User: I have a nanobody aimed at acylphosphatase from Paucilactobacillus nenjiangensis, and I want to learn what improves it. Numbering runs sequentially along each chain.
Target sequence: MESIKITVTGRVQHVGFRWSVASLAQRLNIKGFVKNLPNGDVYIEAEGPTSMIAEFTKRVQNGPTPLASVEYVDVVNQPLQSFIDFQIR
Starting nanobody: QVQLVESGGGLVQAGGSLRLSCAASGRTSSIDVMGWFRQAPGKERESVAAILIRSGSTHYADSVKGRFTISRDNSKNTVYLQMNSLKPEDTAVYYCAAVAVVDSDTGESEGYWGQGTQVTVSS

A model of the two together, with the target as the first chain:
Amino acid sequence: MESIKITVTGRVQHVGFRWSVASLAQRLNIKGFVKNLPNGDVYIEAEGPTSMIAEFTKRVQNGPTPLASVEYVDVVNQPLQSFIDFQIR
Amino acid sequence: QVQLVESGGGLVQAGGSLRLSCAASGRTSSIDVMGWFRQAPGKERESVAAILIRSGSTHYADSVKGRFTISRDNSKNTVYLQMNSLKPEDTAVYYCAAVAVVDSDTGESEGYWGQGTQVTVSS
Repeated sequence: MESIKITVTGRVQHVGFRWSVASLAQRLNIKGFVKNLPNGDVYIEAEGPTSMIAEFTKRVQNGPTPLASVEYVDVVNQPLQSFIDFQIR
Repeated sequence: QVQLVESGGGLVQAGGSLRLSCAASGRTSSIDVMGWFRQAPGKERESVAAILIRSGSTHYADSVKGRFTISRDNSKNTVYLQMNSLKPEDTAVYYCAAVAVVDSDTGESEGYWGQGTQVTVSS
């Protein structure tokens, strides 16, 4: 089990990005949340099996939809948060 | 492909209620998320409510929590938005939206939008 914080920079708000992240998390059994930040970035906390976290991060970096343009992703490890679901905040 | 058709919009007095419907057709088995966005004049389109199809989890914008309820008909690919205690600031075009997986191995997905239905809340 691994828990990470992800900050996504790019053209990533107002194009269904948070919903695409939630779709991906649901399929990979990732728990946590996704939210928009006031500066235009998207912030994610993701918790799950190490292999699923790696796949999740890869898909987020590549852009989970063709309408989003991910320019930069910052990933930081964190202690397990024991999330029970994945939320769109 | 996925097609989404909204219905149920209209004019209502403040404090009133409306129920929106969205019927999905086409490749509906690939839909992972359905729900609603809205766009008021001069504002950007914002997420209102979503339901994650596989888990049934529901999610709401803070501005509508406690007033709006999203639900799904399991036997039909239809989602509903029950809007109670409506306010003039809820006036917007409401769009049904869906995210569908197009590659199950990679989780690649696409977004789909309905044509929109007008909701107008008079004071």
How does the starting design sit on the target?

Reply: Everything here about structure and binding is computed by structure prediction; none of it has been measured. In the model, the nanobody covers a helix running from the target's Arg18 to Leu28, plus nearby loops. The target's Trp19 is the hub: the binder's Val33, Phe37, Ala50, Ala97 and Val99 all pack against it. Asp32 hydrogen-bonds to the target's Ser23, Leu52 rests on its Gln26, and the His59 side chain hydrogen-bonds to the backbone of its Ile88.

User: Start with p.Gly111Asn, late in CDR3, where the glycine has no lasting contact with the target. Can you tell me whether this mutation improves or worsens binding?

Reply: It improves it, by a large predicted margin, so this variant becomes the parent. The Asn111 side chain hydrogen-bonds to the target's Ser20 and Thr65 and to the backbone of its Val15. Probably a polar amide suits this polar pocket, where glycine had no side chain to offer.

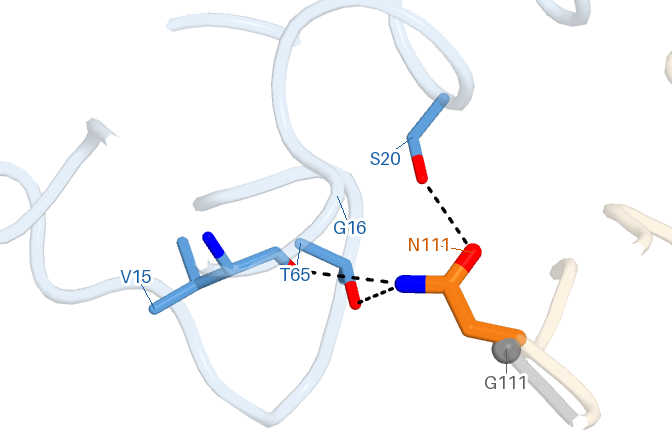
Close-up of p.Gly111Asn, with the old side chain gray, the new one orange, and the target's Val15, Gly16, Ser20 and Thr65 blue. In every panel, a dashed line is a polar contact in that particular model; only those that persist from model to model count as bonds in the text.

User: Next, a pair: p.Asp32Arg in CDR1 with p.Val99Arg in CDR3. In the parent, Asp32 forms a salt bridge with the target's Arg27 and hydrogen-bonds to Ser23, while Val99 packs on Trp19, Ser20 and Ser23. Does binding get better or worse?

Reply: Worse, most likely, and by a lot; the parent stays. The model can't settle on a docking pose, so no new contacts can be read. Placing positive charge near the target's Arg27 probably hurts, as may a bulky charged side chain where valine packed, but the pair can't be separated.

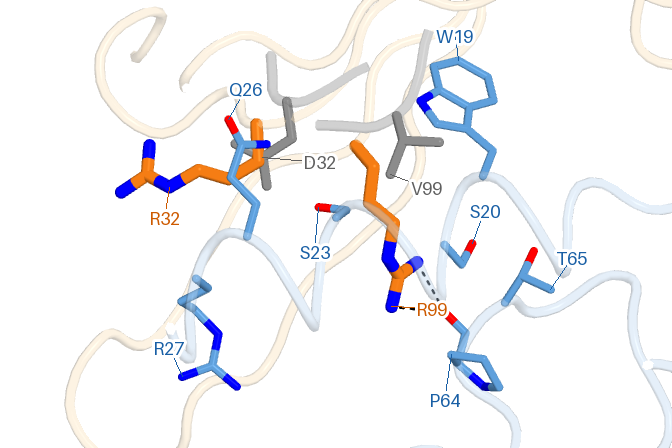
Close-up of p.Val99Arg and p.Asp32Arg, with the target's Trp19, Ser20, Ser23, Gln26, Arg27, Pro64 and Thr65.

User: Now p.Val33Ala in CDR1. Val33 packs on the target's Trp19 and Ser23. After this mutation, does the binder attach better than before?

Reply: No, it is predicted to attach much less well, and the parent is kept. Ala33 has no lasting contact with the target, and Leu52 also loses its packing on Ile88. The likely reason is size: alanine is too small to fill valine's place beside the tryptophan.

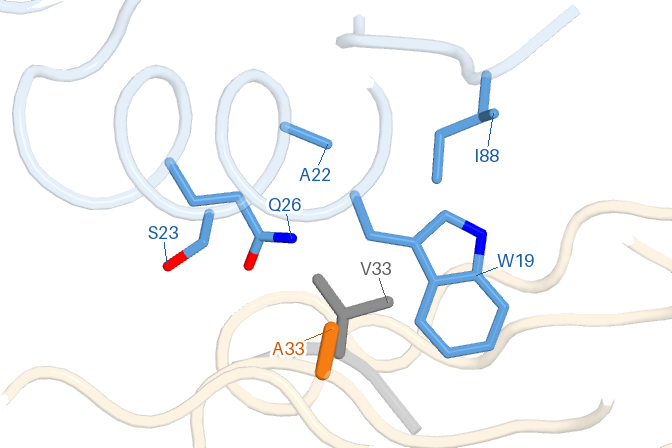
Close-up of p.Val33Ala, with the target's Trp19, Ala22, Ser23, Gln26 and Ile88.

User: What about going larger, with p.Val33Trp and p.Ala97Trp together? Ala97, in CDR3, packs on the target's Trp19, as Val33 does. Does this variant outperform the parent?

Reply: No, it is expected to underperform badly, so the parent is unchanged. Again the prediction gives no trustworthy pose, and so no new contacts. Two large side chains may simply be too much for the space around Trp19, though this variant can't show which one does the harm.

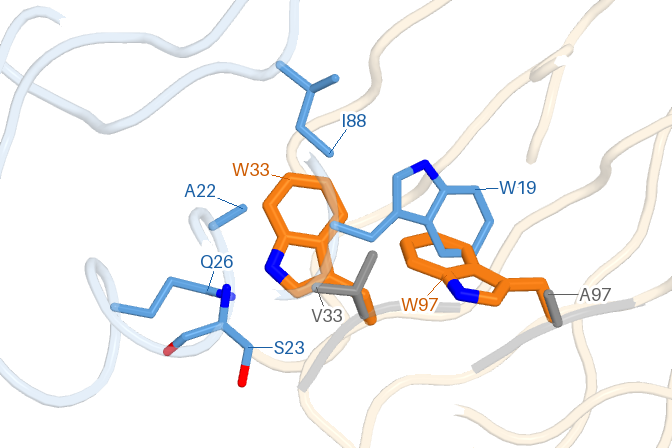
Close-up of p.Val33Trp and p.Ala97Trp, laid onto the earlier design's pose, with the target's Trp19, Ala22, Ser23, Gln26 and Ile88.

User: Take p.Val99Thr alone, then. Val99 packs on the target's Trp19, Ser20 and Ser23, and threonine is much the same size. Does it improve or worsen binding?

Reply: It worsens it, with a large predicted drop, and the parent stands. Thr99 still packs on Trp19 but loses both serines, and Asn111 loses its hydrogen bond to Thr65. Since size hardly changes, the added polarity is the likelier problem.

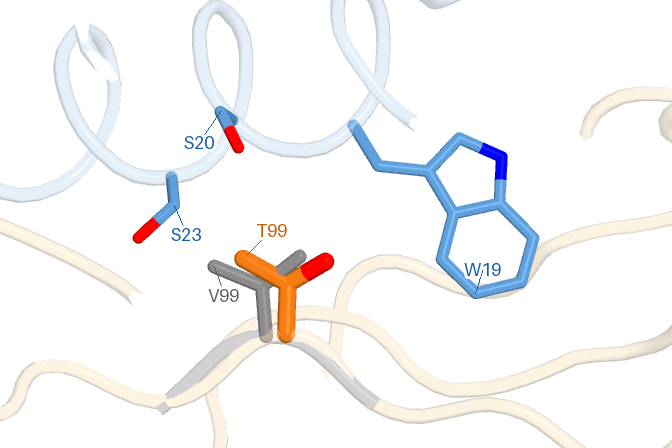
Close-up of p.Val99Thr, with the target's Trp19, Ser20 and Ser23.

User: Let me return to position 97 with p.Ala97Phe. The alanine touches only the target's Trp19. Would binding get worse or better with an aromatic ring there?

Reply: Worse, most likely, and far worse; the parent remains. Phe97 packs on both Gly16 and Trp19, so it gains contact, yet Ser47 loses its hydrogen bond to Trp19. The ring is probably too bulky for a spot that alanine fits.

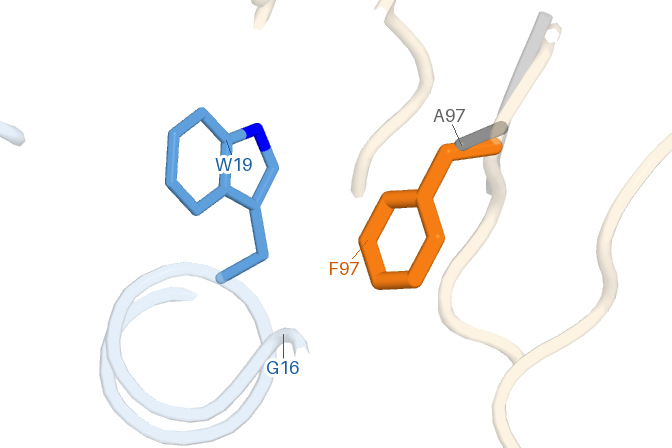
Close-up of p.Ala97Phe, with the target's Gly16 and Trp19.

User: In CDR2, consider p.Leu52Gly. Leu52 packs on the target's Ala22, Gln26 and Ile88. Does the binder attach better without that side chain?

Reply: No, much less well by prediction, so the parent carries on. No dependable pose emerges. Glycine removes the whole greasy side chain, and losing its packing is the plausible cause.

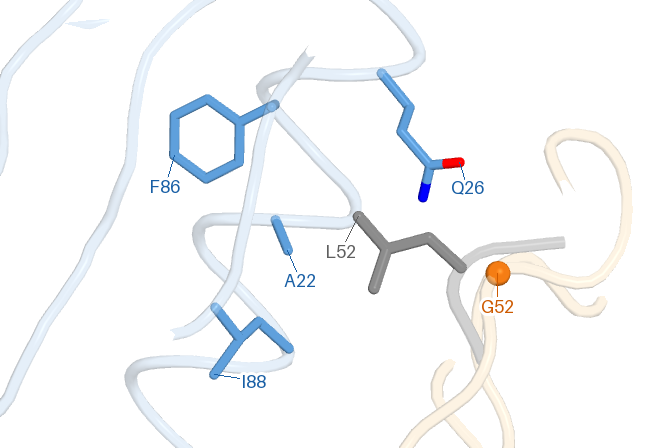
Close-up of p.Leu52Gly, laid onto the earlier design's pose, with the target's Ala22, Gln26, Phe86 and Ile88.

User: Here is another pair: p.Val33Ile with p.Val99Thr. Both valines pack on the target's Trp19 and Ser23, and Val99 also reaches Ser20. Does this variant outperform the parent?

Reply: No, it is predicted to underperform by a wide margin, and the parent is retained. The docking is too uncertain to read contacts. Threonine at 99 was already harmful alone in the predictions, so it may account for much of this; isoleucine's own effect stays unknown.

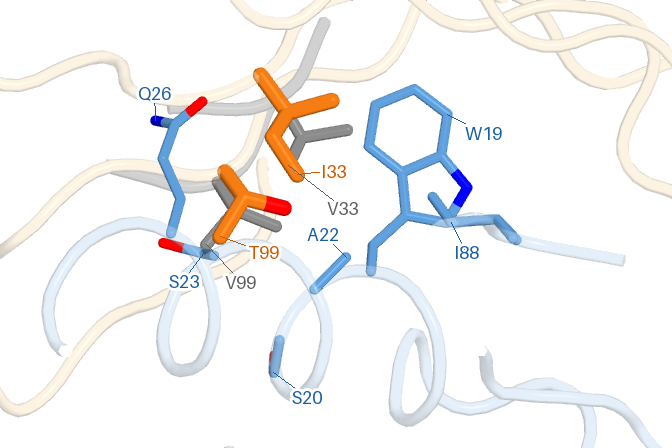
Close-up of p.Val33Ile and p.Val99Thr, with the target's Trp19, Ser20, Ala22, Ser23, Gln26 and Ile88.

User: Move along CDR3 to p.Gly107Leu. The glycine only grazes the target's Arg59. Does the mutation improve or worsen binding?

Reply: It improves it, a clear predicted gain, and the variant becomes the new parent. Leu107 packs on the target's Leu24, Arg27 and Leu28. A greasy side chain probably pays here because it covers surface that glycine left open, even though Ser55 loses a backbone hydrogen bond to Gln26.

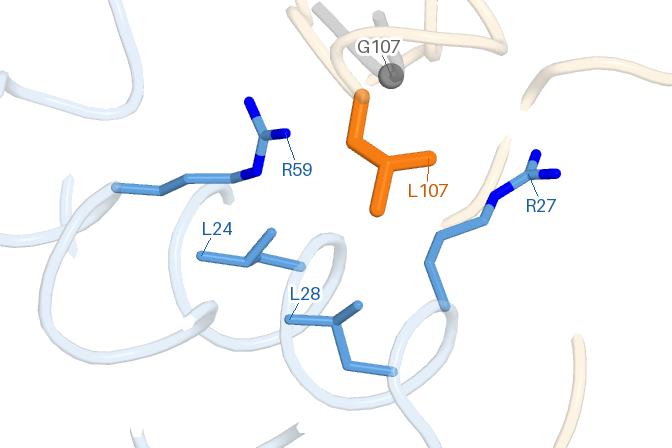
Close-up of p.Gly107Leu, with the target's Leu24, Arg27, Leu28 and Arg59.

User: With that parent, try p.Ala97Tyr. Ala97 still packs on the target's Trp19. Does binding get better or worse?

Reply: Worse, most likely, and severely so; the parent holds. Tyr97 keeps contact with Trp19, but the whole pose shifts: Val33 leaves Trp19 and Asp32 no longer packs on Ser23. As with phenylalanine, bulk is the probable culprit.

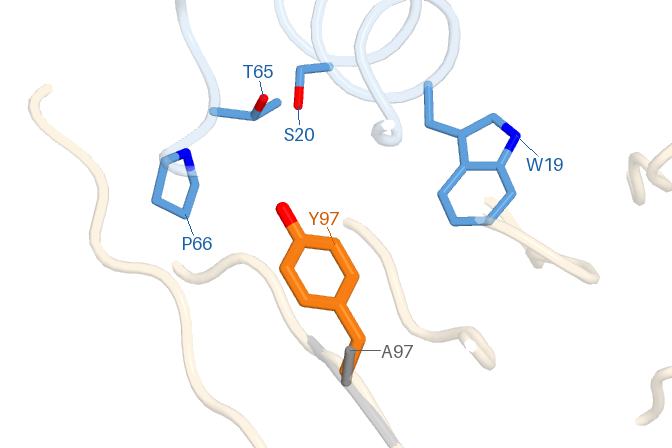
Close-up of p.Ala97Tyr, with the old binder laid onto the new pose and the target's Trp19, Ser20, Thr65 and Pro66.

User: Now p.His59Trp in CDR2. The His59 side chain hydrogen-bonds to the backbone of the target's Ile88 and packs on Ile88 and Arg89. Does the binder attach better afterwards?

Reply: No, about as before, so the parent is not replaced. Trp59 is predicted to pack on Arg18, Ile88 and Arg89 and to hydrogen-bond to Arg89's backbone. Meanwhile Val33 loses Ser23 and Glu44 loses His14, so gains and losses may cancel.

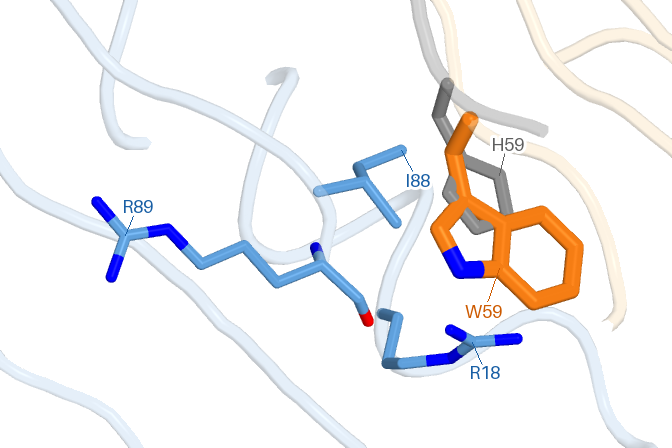
Close-up of p.His59Trp, with the target's Arg18, Ile88 and Arg89.

User: Then p.Arg54Tyr, also in CDR2. Arg54 packs on the target's Gln26 and Arg27 and bonds to Gln26 through its backbone, but its positive charge sits close to Arg27's. Does the variant outperform the parent?

Reply: No, they are predicted to perform alike, and the parent stays. Tyr54 makes only passing contact with Gln26 and Arg27. Relief from the like charges may offset the lost contacts.

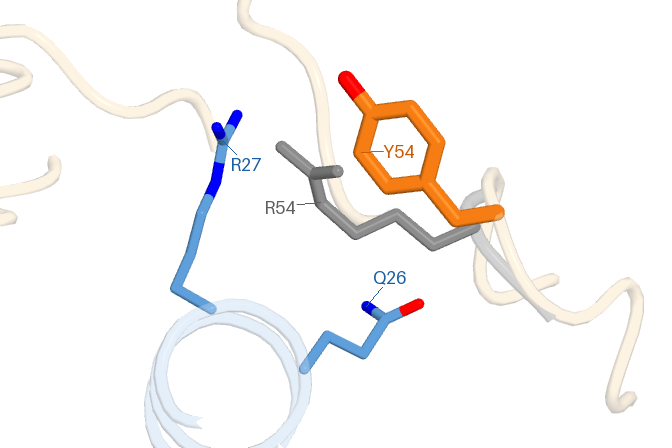
Close-up of p.Arg54Tyr, with the target's Gln26 and Arg27.

User: What of p.Gly35Ser, at the end of CDR1? Gly35 just brushes the target's Trp19. Does so small a change improve or worsen binding?

Reply: It worsens it, and the predicted loss is large; the parent is kept. Ser35 holds no lasting contact with the target, the pose shifts, and Asp32 loses its hold on Ser23. Perhaps even a small side chain is too much at this position, though the contacts don't prove it.

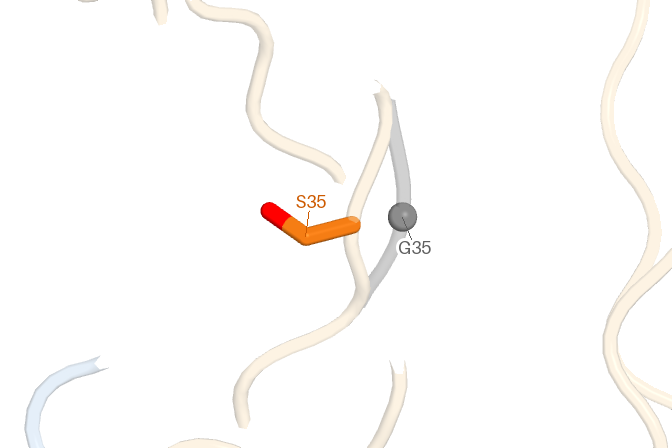
Close-up of p.Gly35Ser, with the old binder laid onto the new pose and no target residue near enough to draw.

User: And p.Asp105Asn in CDR3? Asp105 comes only marginally near the target's Arg59. Does binding get better or worse once that charge is removed?

Reply: Most likely neither, so the parent is unchanged. Asn105 has the same marginal contact with Arg59. The side chain probably sits too far out for its charge to matter much.

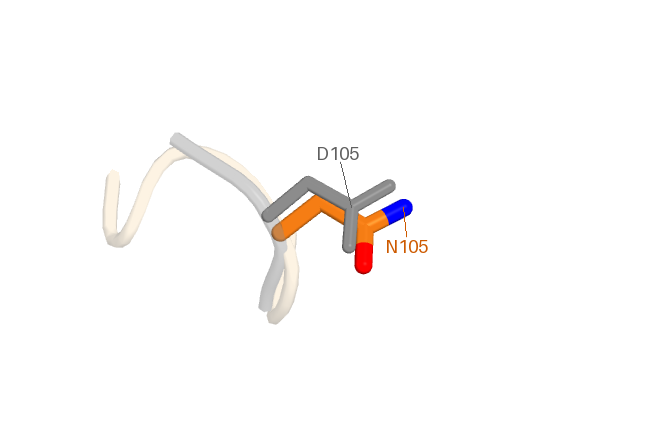
Close-up of p.Asp105Asn, where no target residue is near enough to draw.

User: Another pair: p.Asp32Leu with p.Ser109Val. Asp32 has its salt bridge to the target's Arg27 and hydrogen bond to Ser23; the Ser109 side chain hydrogen-bonds to Pro64's backbone. Does the binder attach better than before?

Reply: No, far less well by prediction, and the parent remains. Leu32 packs on Ser23 and Arg27, and Val109 packs on Ser20, but the polar bonds of both old side chains are gone. Losing the negative charge opposite Arg27 is a likely contributor; the pair doesn't isolate it.

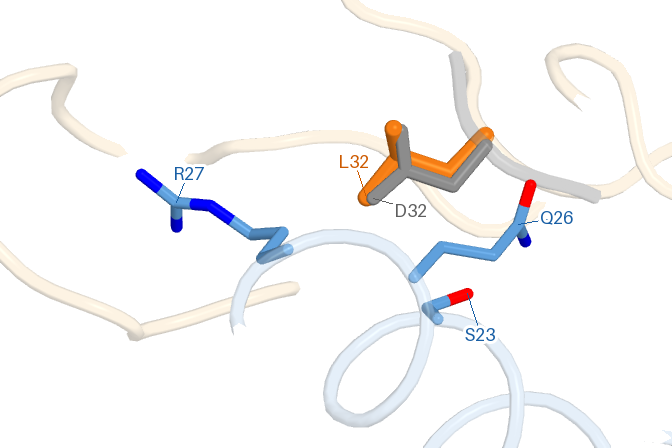
Close-up of p.Asp32Leu, with the target's Ser23, Gln26 and Arg27.

User: Back in CDR2, p.Ala50Thr. Ala50 packs on the target's Trp19. Does this variant outperform the parent?

Reply: No, it is expected to underperform heavily, so the parent stands. Thr50 packs on Trp19 and also Ile88, yet Ser47 loses its hydrogen bond to Trp19 and Glu44 its packing on His14. The extra size probably disturbs a close fit.

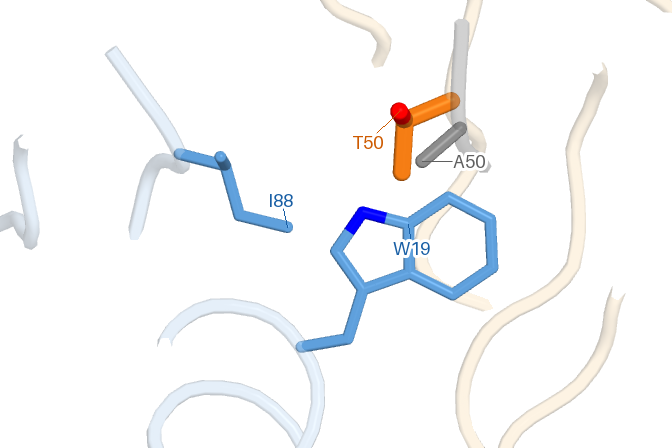
Close-up of p.Ala50Thr, with the target's Trp19 and Ile88.

User: Also in CDR2, p.Ser57Glu. Ser57 lightly touches the target's Asp85, Phe86 and Gln87. Does the mutation improve or worsen binding?

Reply: It worsens it, a plain predicted loss, and the parent is retained. Glu57 packs on Asp85, which brings two negative charges together. Their repulsion is the likely reason.

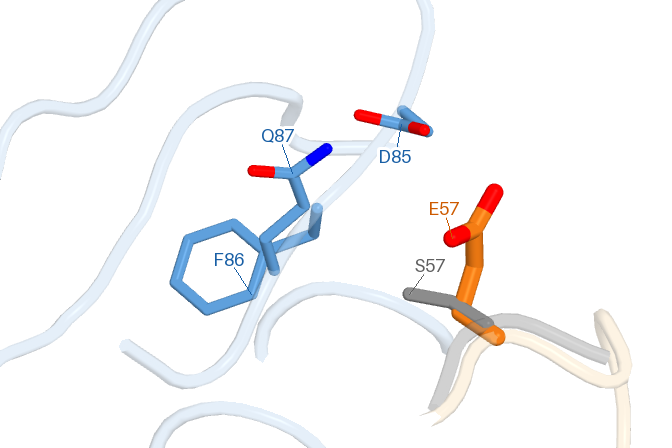
Close-up of p.Ser57Glu, with the target's Asp85, Phe86 and Gln87.

User: Now p.Ser109Leu together with p.Asn111Gln. Ser109 hydrogen-bonds to the backbone of the target's Pro64; Asn111 bonds to Ser20, Thr65 and Val15's backbone. Does binding get worse or better?

Reply: Better, most likely, by a clear margin, and this variant becomes the parent. Leu109 packs on Ser20, Ser23 and Leu24. Gln111 hydrogen-bonds to Thr65 and to the backbones of Val15 and Gly16. Added greasy contact with amide bonding preserved is a fair explanation, but the two mutations' shares are unknown.

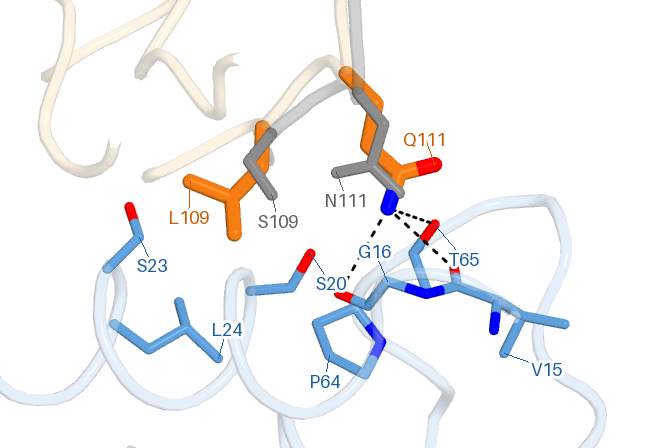
Close-up of p.Asn111Gln and p.Ser109Leu, with the target's Val15, Gly16, Ser20, Ser23, Leu24, Pro64 and Thr65.

User: Consider p.Gln111Asp, which replaces that amide and its hydrogen bonds to the target's Thr65, Val15 and Gly16 with an acid. Does the binder attach better?

Reply: No, it is predicted to attach less well, so the parent is kept. Asp111 only skims Thr65 and Leu67, and the hydrogen bonds vanish. Asparagine, equally short, did well here earlier, so the charge is a likelier fault than the length.

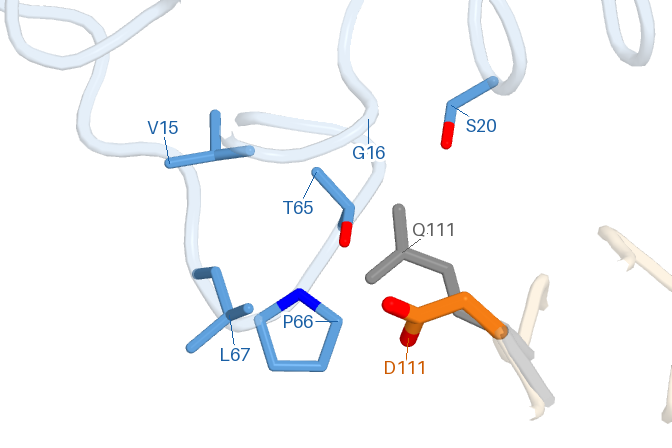
Close-up of p.Gln111Asp, with the target's Val15, Gly16, Ser20, Thr65, Pro66 and Leu67.

User: Which design comes out best overall, and what does this target want from a binder?

Reply: The best is the parent carrying Leu107, Leu109 and Gln111, predicted to bind far better than the starting design.
Final nanobody: QVQLVESGGGLVQAGGSLRLSCAASGRTSSIDVMGWFRQAPGKERESVAAILIRSGSTHYADSVKGRFTISRDNSKNTVYLQMNSLKPEDTAVYYCAAVAVVDSDTLELEQYWGQGTQVTVSS

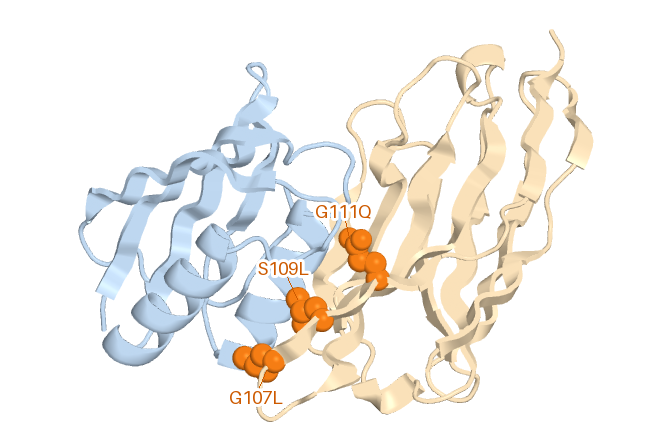
The whole final complex, with the target pale blue, the binder pale orange, and the side chains changed from the start as orange spheres.

The predictions favor a snug, greasy fit around the target's Trp19: valine at 33 and 99, and alanine at 50 and 97. Avoid shrinking 33, making 99 polar, or adding bulk at 50 or 97; glycine at 35 is also best left alone. Leu52 should stay greasy. Leucine at 107 suits the target's Arg27 and Leu28, and leucine at 109 looks helpful beside Leu24, though it was only tried with another mutation. Position 111 wants a neutral amide, not an acid. Keep Asp32 facing Arg27, with the caution that its replacements were always paired, and keep negative charge at 57 away from Asp85. Positions 54, 59 and 105 tolerated the single changes tried, so they offer room to vary but no predicted gain so far.